The starting design is a 72-residue minibinder set against the N-terminal region of a Streptomyces bifunctional DNA primase/polymerase. All structures and binding outcomes here are computed predictions, not measurements.

Target: MALAQWTNAMEWLAAAATDPRSCKNDWQRGTTGVHLLAAGRFWDVLIVPACLGLHAADILADLPRLEPGPALLDSRRQHIGFFLPPAPSSVWAGHDIRYLTRGGWIATPAPHCRWGDLRWICPPDGSGTLNTPEALELALHQAMHELARTHGIPHHHHAPHHGTVNGAVHGAQAPPPPTAAPHV

Starting design: MEIKEYGNIVVIIDKDEKKIITVLPKPGKKVTEKEIQKVFLKVYKKYPDFPVFAIDKEDQELYLKLLEKEEK

Predicted starting complex, target first:
Amino acid sequence: MALAQWTNAMEWLAAAATDPRSCKNDWQRGTTGVHLLAAGRFWDVLIVPACLGLHAADILADLPRLEPGPALLDSRRQHIGFFLPPAPSSVWAGHDIRYLTRGGWIATPAPHCRWGDLRWICPPDGSGTLNTPEALELALHQAMHELARTHGIPHHHHAPHHGTVNGAVHGAQAPPPPTAAPHV
Amino acid sequence: MEIKEYGNIVVIIDKDEKKIITVLPKPGKKVTEKEIQKVFLKVYKKYPDFPVFAIDKEDQELYLKLLEKEEK
């Protein structure tokens, strides 16, 4: 990734810090230091178990007409956070998941951090590309199904599901990514 | 469960699971998000083997209620 692209990704991500300039300057000096970033303003985060999330990330990467959004791995706790558009009515249900919106915070390294215990599987691109909730839900469903065949995840654990209280309407109403998204 | 105090801010640590559970204001106190960030960074550096991934509002609310009960 070009140096200018890393600068744009740092600025985009640091905008969610409580002191964006300080965070951006820290990362621009070449540090990978962790900062606590606020969800709910520019993105929300769906946190899933890493086994499920790594398979889902592979599925998303293979989709030819969608650009995957940011995915952050915490390998010590075995969770992945998928960055999503903020959605006031969003409801995510599933086993061992957390959904971060306003009032939530995520410990986030510099976007160029691709190694160590806390690292980007898919780093932010500086253009504001985010995961599509509908595509992420389908990928998580596919990943859960594949893992259930291999007995990696019990069949009674349902794949993470996105919706409202009635389940179907919100997915069609999810806000677009903050930047112009790639389309089919 | 271990409780660390930094002025008007409390950090909840689970030494058995080796993690930082949450960071929150003391009951009845108001703190800025910048103050919370400063305390988090101090604790994160002090406990490098205690990973933390996310702090959510539900955990903050849970532990605030627990702290309020202990102030009786």

The binder's first helix lies across target Thr18, Val34 and Leu36. The following loop places binder Phe53 among target Ile47, Leu72, Ile106 and Leu118, and pairs its backbone with target Trp105 and Ala107. Binder Asp56 and Asp59 form salt bridges with target Arg98. Each design edits the incumbent, the best binder so far.

L41R replaces a first-helix leucine that grazes target Val34. The variant is predicted to behave as a compromised binder. No reliable pose emerges, so contacts cannot explain the loss.

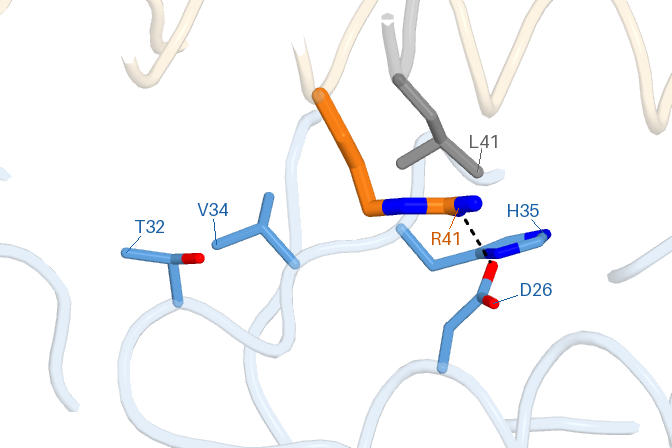
L41R beside target Asp26, Val34 and His35, with the old side chain gray, the new one orange and target residues blue. Throughout, dashed lines are the polar contacts of just the one model drawn; only those that persist from model to model count as bonds in the text.

A54P changes a loop alanine resting on target Leu100. Predicted engagement fades sharply, leaving the pose uncertain. Proline may distort the backbone between two binder residues that hydrogen-bond to the target.

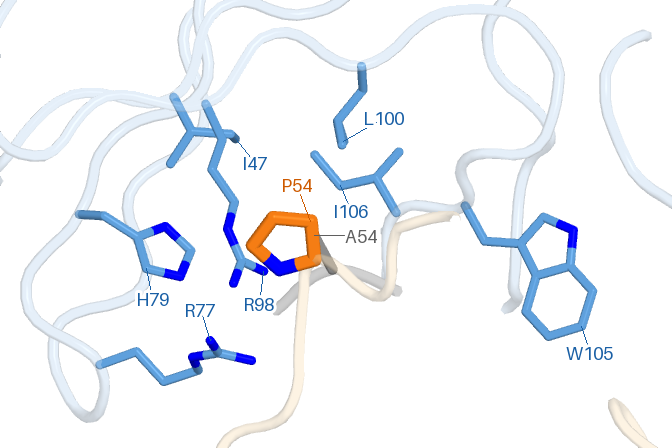
A54P near target Leu100, Trp105 and Ile106.

E17M/F40D alters a loop glutamate whose backbone bonds to target Arg77 and a first-helix phenylalanine against target Leu36. The pair makes for a much worse predicted binder, without a dependable pose. Putting a charge against leucine is plausibly costly, though neither edit is isolated.

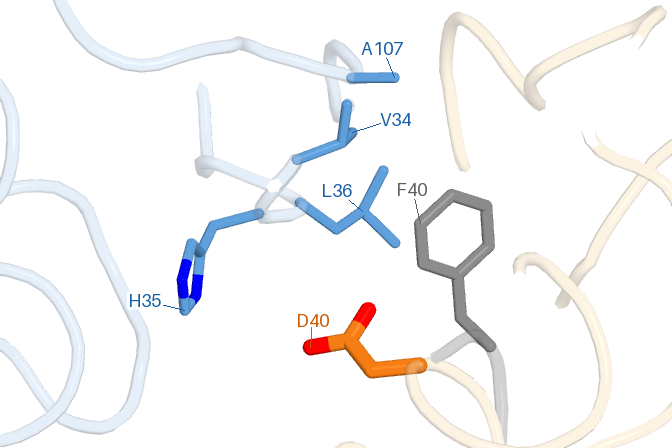
F40D overlaid on the incumbent's pose, near target Val34 and Leu36.

E33R reverses the charge of a first-helix glutamate touching target Thr18 and Trp105. The interface is expected to become far weaker. Its geometry is unresolved, but arginine may be too bulky here, or repelled by target Arg102.

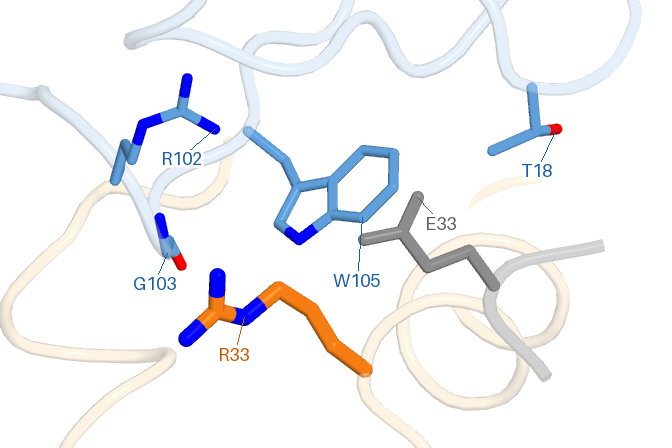
E33R overlaid on the incumbent's pose, near target Thr18, Arg102 and Trp105.

L41R/A54I changes the leucine skimming target Val34 and the alanine on target Leu100. The variant behaves as a compromised binder in the model, with no settled placement. L41R alone fares similarly, so isoleucine's effect remains unclear.

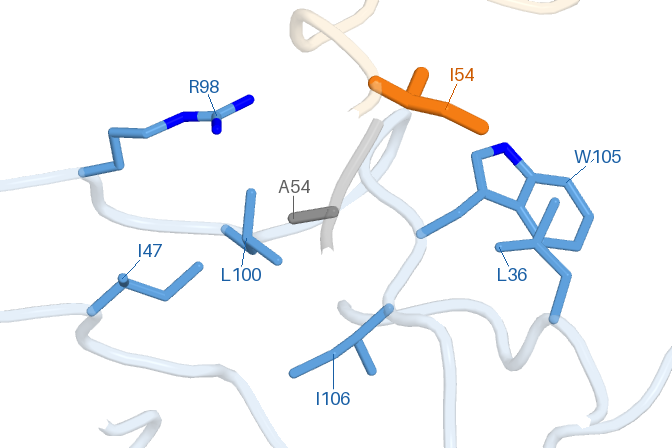
A54I overlaid on the incumbent's pose, near target Leu100 and Ile106.

F40Q exchanges only the ring lying against target Leu36. Modelled engagement falls steeply, and the pose becomes doubtful. A polar amide probably cannot replace phenylalanine's broad hydrophobic face.

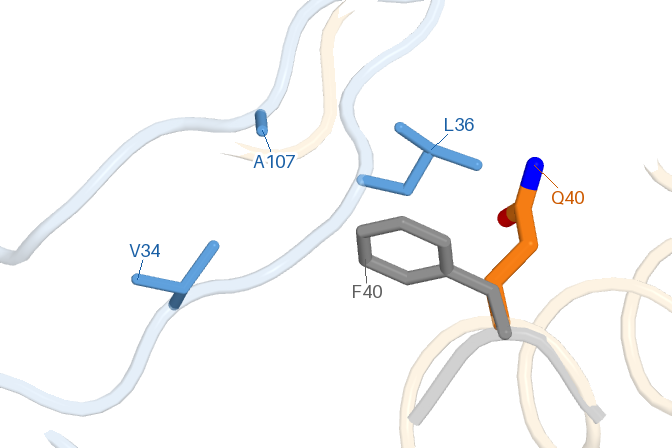
F40Q overlaid on the incumbent's pose, near target Val34 and Leu36.

I55L alters a loop isoleucine that touches target Leu36 and pairs backbones with target Trp105. It makes for a far worse predicted binder, with no trustworthy pose. Isoleucine branches next to the backbone and favors extended conformations, which this pairing may need.

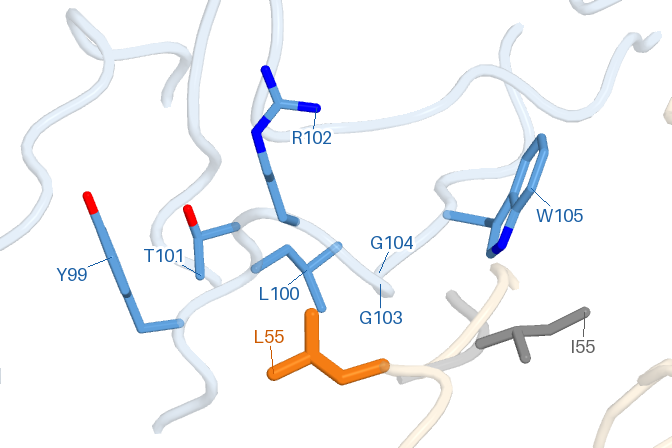
I55L overlaid on the incumbent's pose, near target Leu100 and Trp105.

F40Y/A54E adds a hydroxyl to the ring on target Leu36 and a charge at the contact with target Leu100. The computed interface becomes much weaker and loses its defined arrangement. Both edits bring polarity to hydrophobic contacts, and either could be responsible.

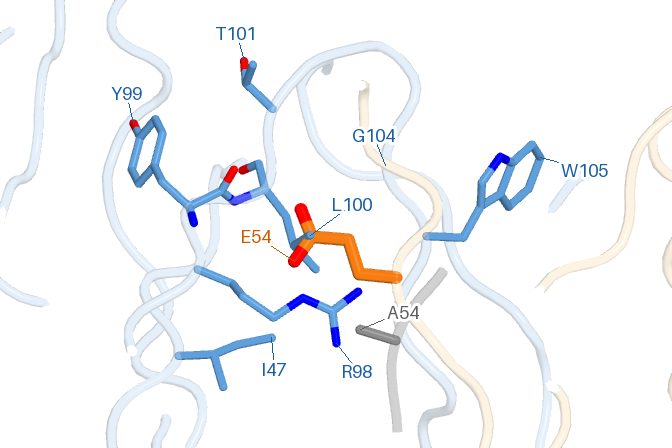
A54E overlaid on the incumbent's pose, near target Arg98 and Leu100.

Y44F/P51T changes a first-helix tyrosine on target Val34 and a loop proline against target Arg76 and Arg77. The variant is predicted to behave as an improved binder and becomes the incumbent. Binder Phe44 keeps the valine contact, while Thr51 rests on target Arg76 and hydrogen-bonds to target Arg77 through both backbone and side chain. Threonine offers an amide hydrogen and a hydroxyl, both absent from proline. The new bonds may outweigh the loss of those from binder Glu17 and Lys18 to target Arg77, and of binder Lys34's salt bridge to target Asp19, but this design cannot separate the two edits.

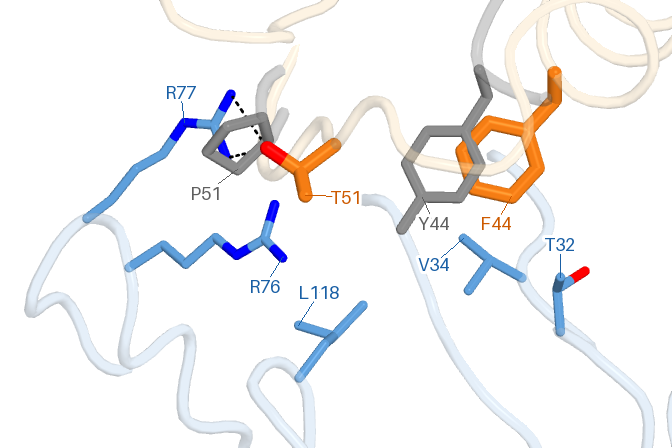
Y44F/P51T with target Val34, Arg76 and Arg77.

F40L/D59L replaces the ring on target Leu36 and the second-helix aspartate paired with target Arg98. Predicted engagement fades greatly, and no clear pose remains. Reduced packing, the missing salt bridge or both could account for it.

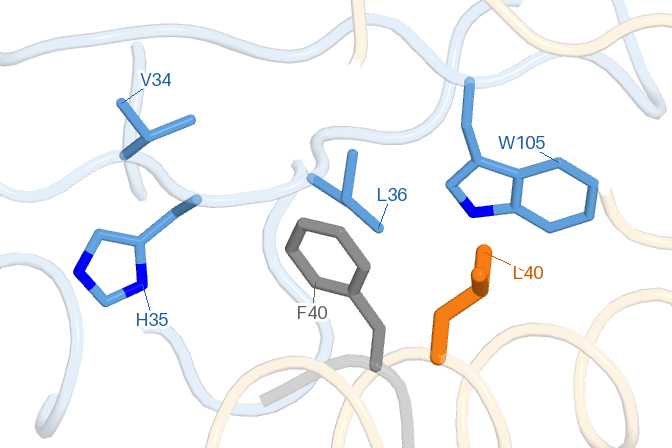
F40L near target Val34, Leu36 and Trp105.

Q37K changes a first-helix glutamine that now touches target Thr18 and hydrogen-bonds to target His35. It makes for a much worse modelled binder, of uncertain placement. Lysine adds length and charge and cannot accept a hydrogen bond, any of which may disturb this site.

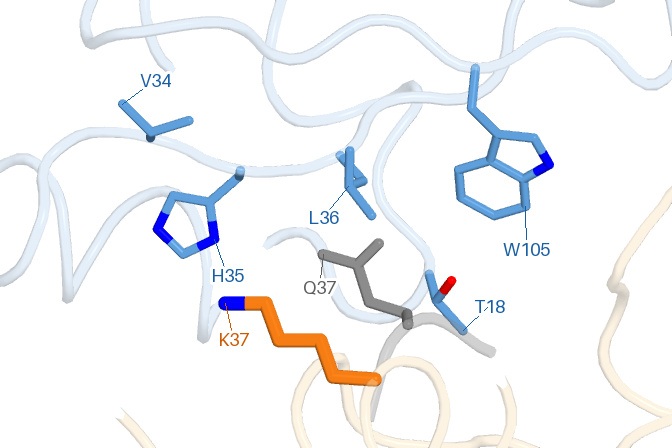
Q37K near target Thr18, His35 and Leu36.

F53Y adds a hydroxyl to the loop ring enclosed by target Ile47, Leu72, Ile106 and Leu118. The interface is expected to become far weaker, with no convincing pose. This largely hydrophobic pocket probably lacks room for the extra polar group.

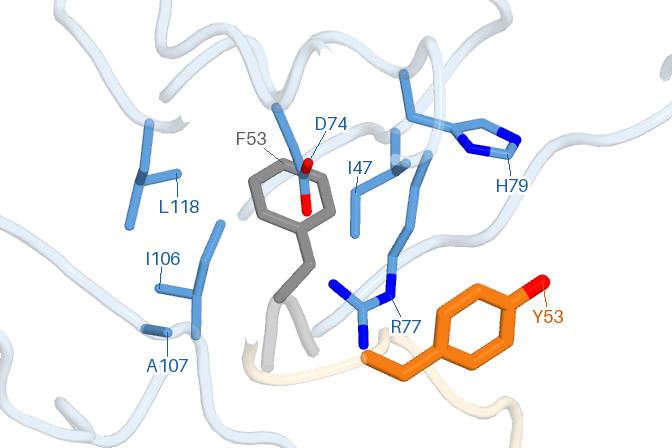
F53Y overlaid on the incumbent's pose, among target Ile47, Ile106 and Leu118.

L41R returns, now on the Y44F/P51T background, where the leucine brushes target Val34 and His35. The variant behaves as an improved binder in the prediction and is carried forward. Binder Arg41 hydrogen-bonds to target Ser22 and forms a salt bridge with target Asp26, apparently outweighing the like charge of target Arg29 nearby. Binder Glu33 also gains a bond to target Thr18. The same edit hurts the starting design, so perhaps arginine helps only once the rest of the binder is better seated.

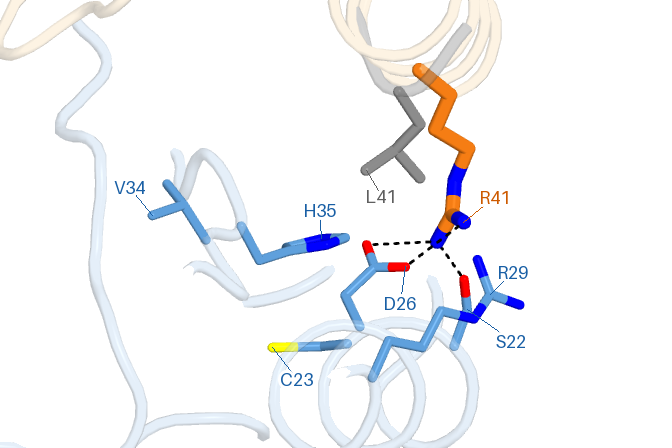
L41R with target Ser22, Asp26 and Arg29.

D49S replaces a loop aspartate that just reaches target Arg76. Computed engagement fades. Serine keeps that faint contact, and elsewhere the changes are mixed: binder Phe40 and Phe50 meet target Val34, while binder Phe53 loses target Arg77. The contacts give no clear explanation, though losing a negative charge near two target arginines may matter.

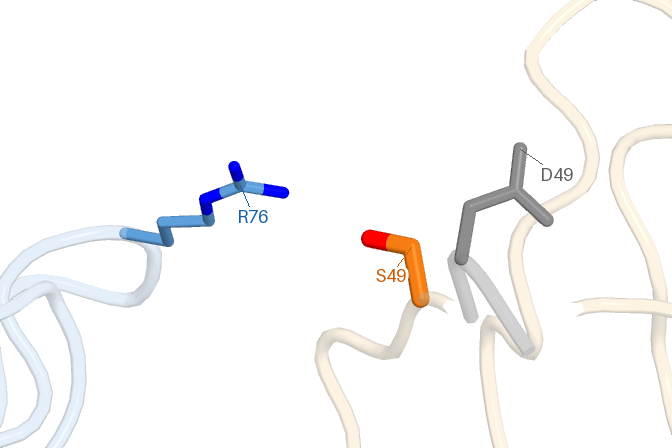
D49S beside target Arg76.

I20T/K57A alters a third-strand isoleucine grazing target Arg77 and a second-helix lysine skimming target Arg102 and Gly103. The pair makes for a far worse predicted binder, lacking a reliable pose. Such light contacts do not explain the drop; the binder's own fold may suffer.

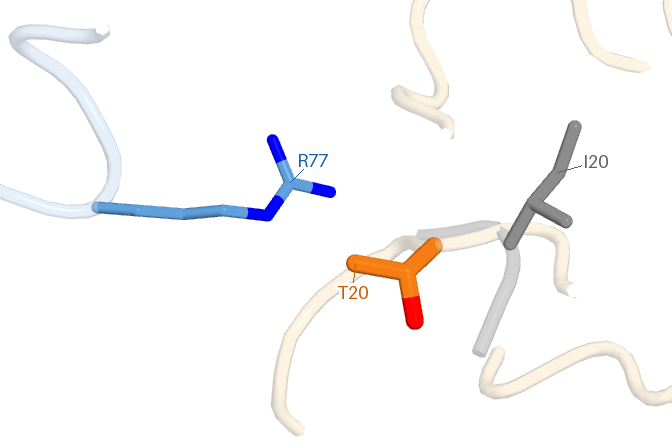
I20T overlaid on the incumbent's pose, beside target Arg77.

T51P restores proline where threonine touches target Arg76 and bonds to target Arg77. The modelled interface becomes much weaker. Proline still meets target Arg76 but forms neither hydrogen bond, while binder Arg41 loses its bond to target Ser22 and binder Phe53 loses target Arg77. Because binder Phe44 stays, this reversal isolates threonine's value, which probably lies in those bonds.

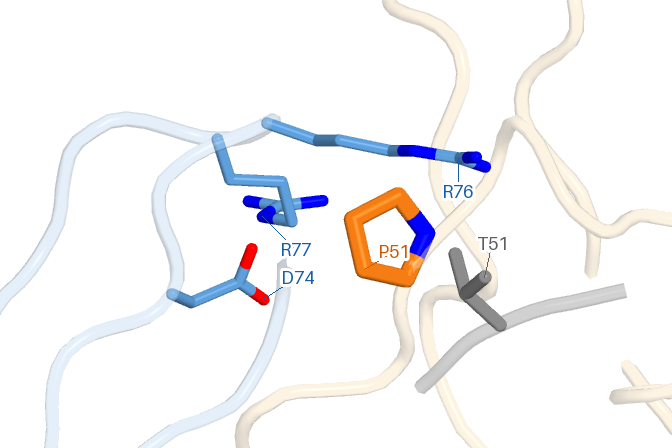
T51P with target Asp74, Arg76 and Arg77.

F40E/R41E replaces the ring on target Leu36 and the arginine linked to target Ser22 and Asp26. The variant is predicted to behave as a severely compromised binder, with its placement unresolved. One glutamate would face a hydrophobic patch and the other a like charge, so both may contribute.

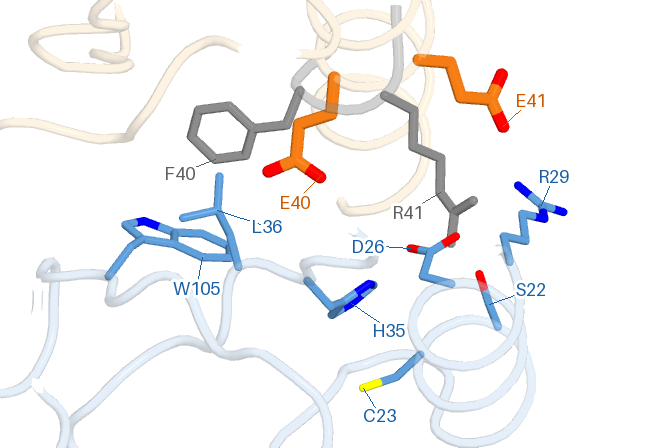
F40E/R41E overlaid on the incumbent's pose, near target Ser22, Asp26 and Leu36.

Q37N shortens the glutamine that leans on and hydrogen-bonds to target His35. Predicted engagement intensifies greatly, and the edit is kept. Binder Asn37 retains the histidine contacts, adds packing against target Leu36 and bonds to that residue's backbone. Elsewhere, binder Val31 meets target Trp105, binder Glu33 bonds to target His35, and the backbone of binder Ile20 bonds to target Arg77. The same amide on a shorter stalk probably lets the helix settle closer.

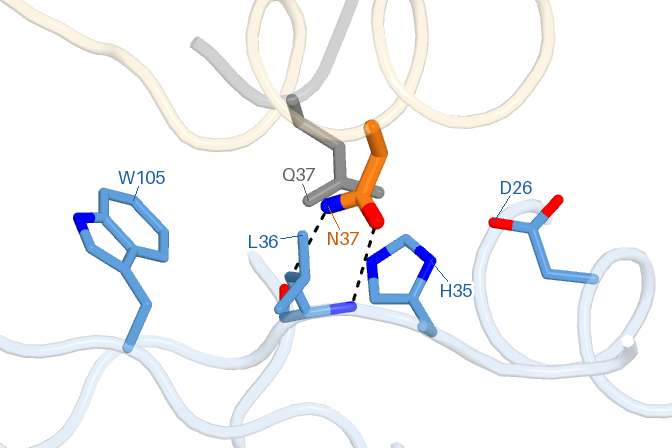
Q37N with target His35, Leu36 and Trp105.

The best design overall carries Q37N/L41R/Y44F/P51T. It is predicted to bind far better than the start, with a confidently modelled interface.

Final design: MEIKEYGNIVVIIDKDEKKIITVLPKPGKKVTEKEINKVFRKVFKKYPDFTVFAIDKEDQELYLKLLEKEEK

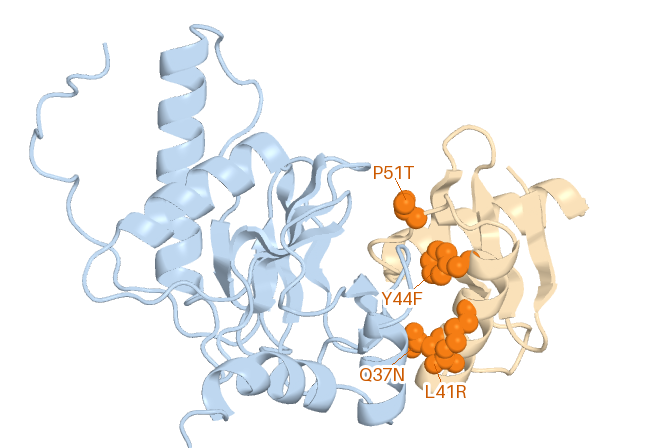
The final complex, with the target pale blue, the binder pale orange and side chains that differ from the start as orange spheres.

The predictions favor a hydrophobic center bordered by well-placed polar groups. In the binder's loop, that means Phe53 in the pocket, Ala54 on target Leu100, Ile55 along target Trp105 and Thr51 bonding to target Arg77. On the binder's first helix, they favor Phe40 against target Leu36, the short amide of Asn37 at target His35 and Leu36, and Glu33 by target Thr18. Binder Arg41, reaching target Asp26, is favored with Y44F/P51T in place, although Y44F is never tested alone. Acidic side chains near target Arg76 and Arg98 seem worth keeping, the latter on less direct evidence.

The predictions disfavor proline at binder positions 51 and 54, arginine at 33, lysine at 37 and a polar replacement at 40. Even conservative edits need care here, since both F53Y and I55L sharply reduce predicted binding.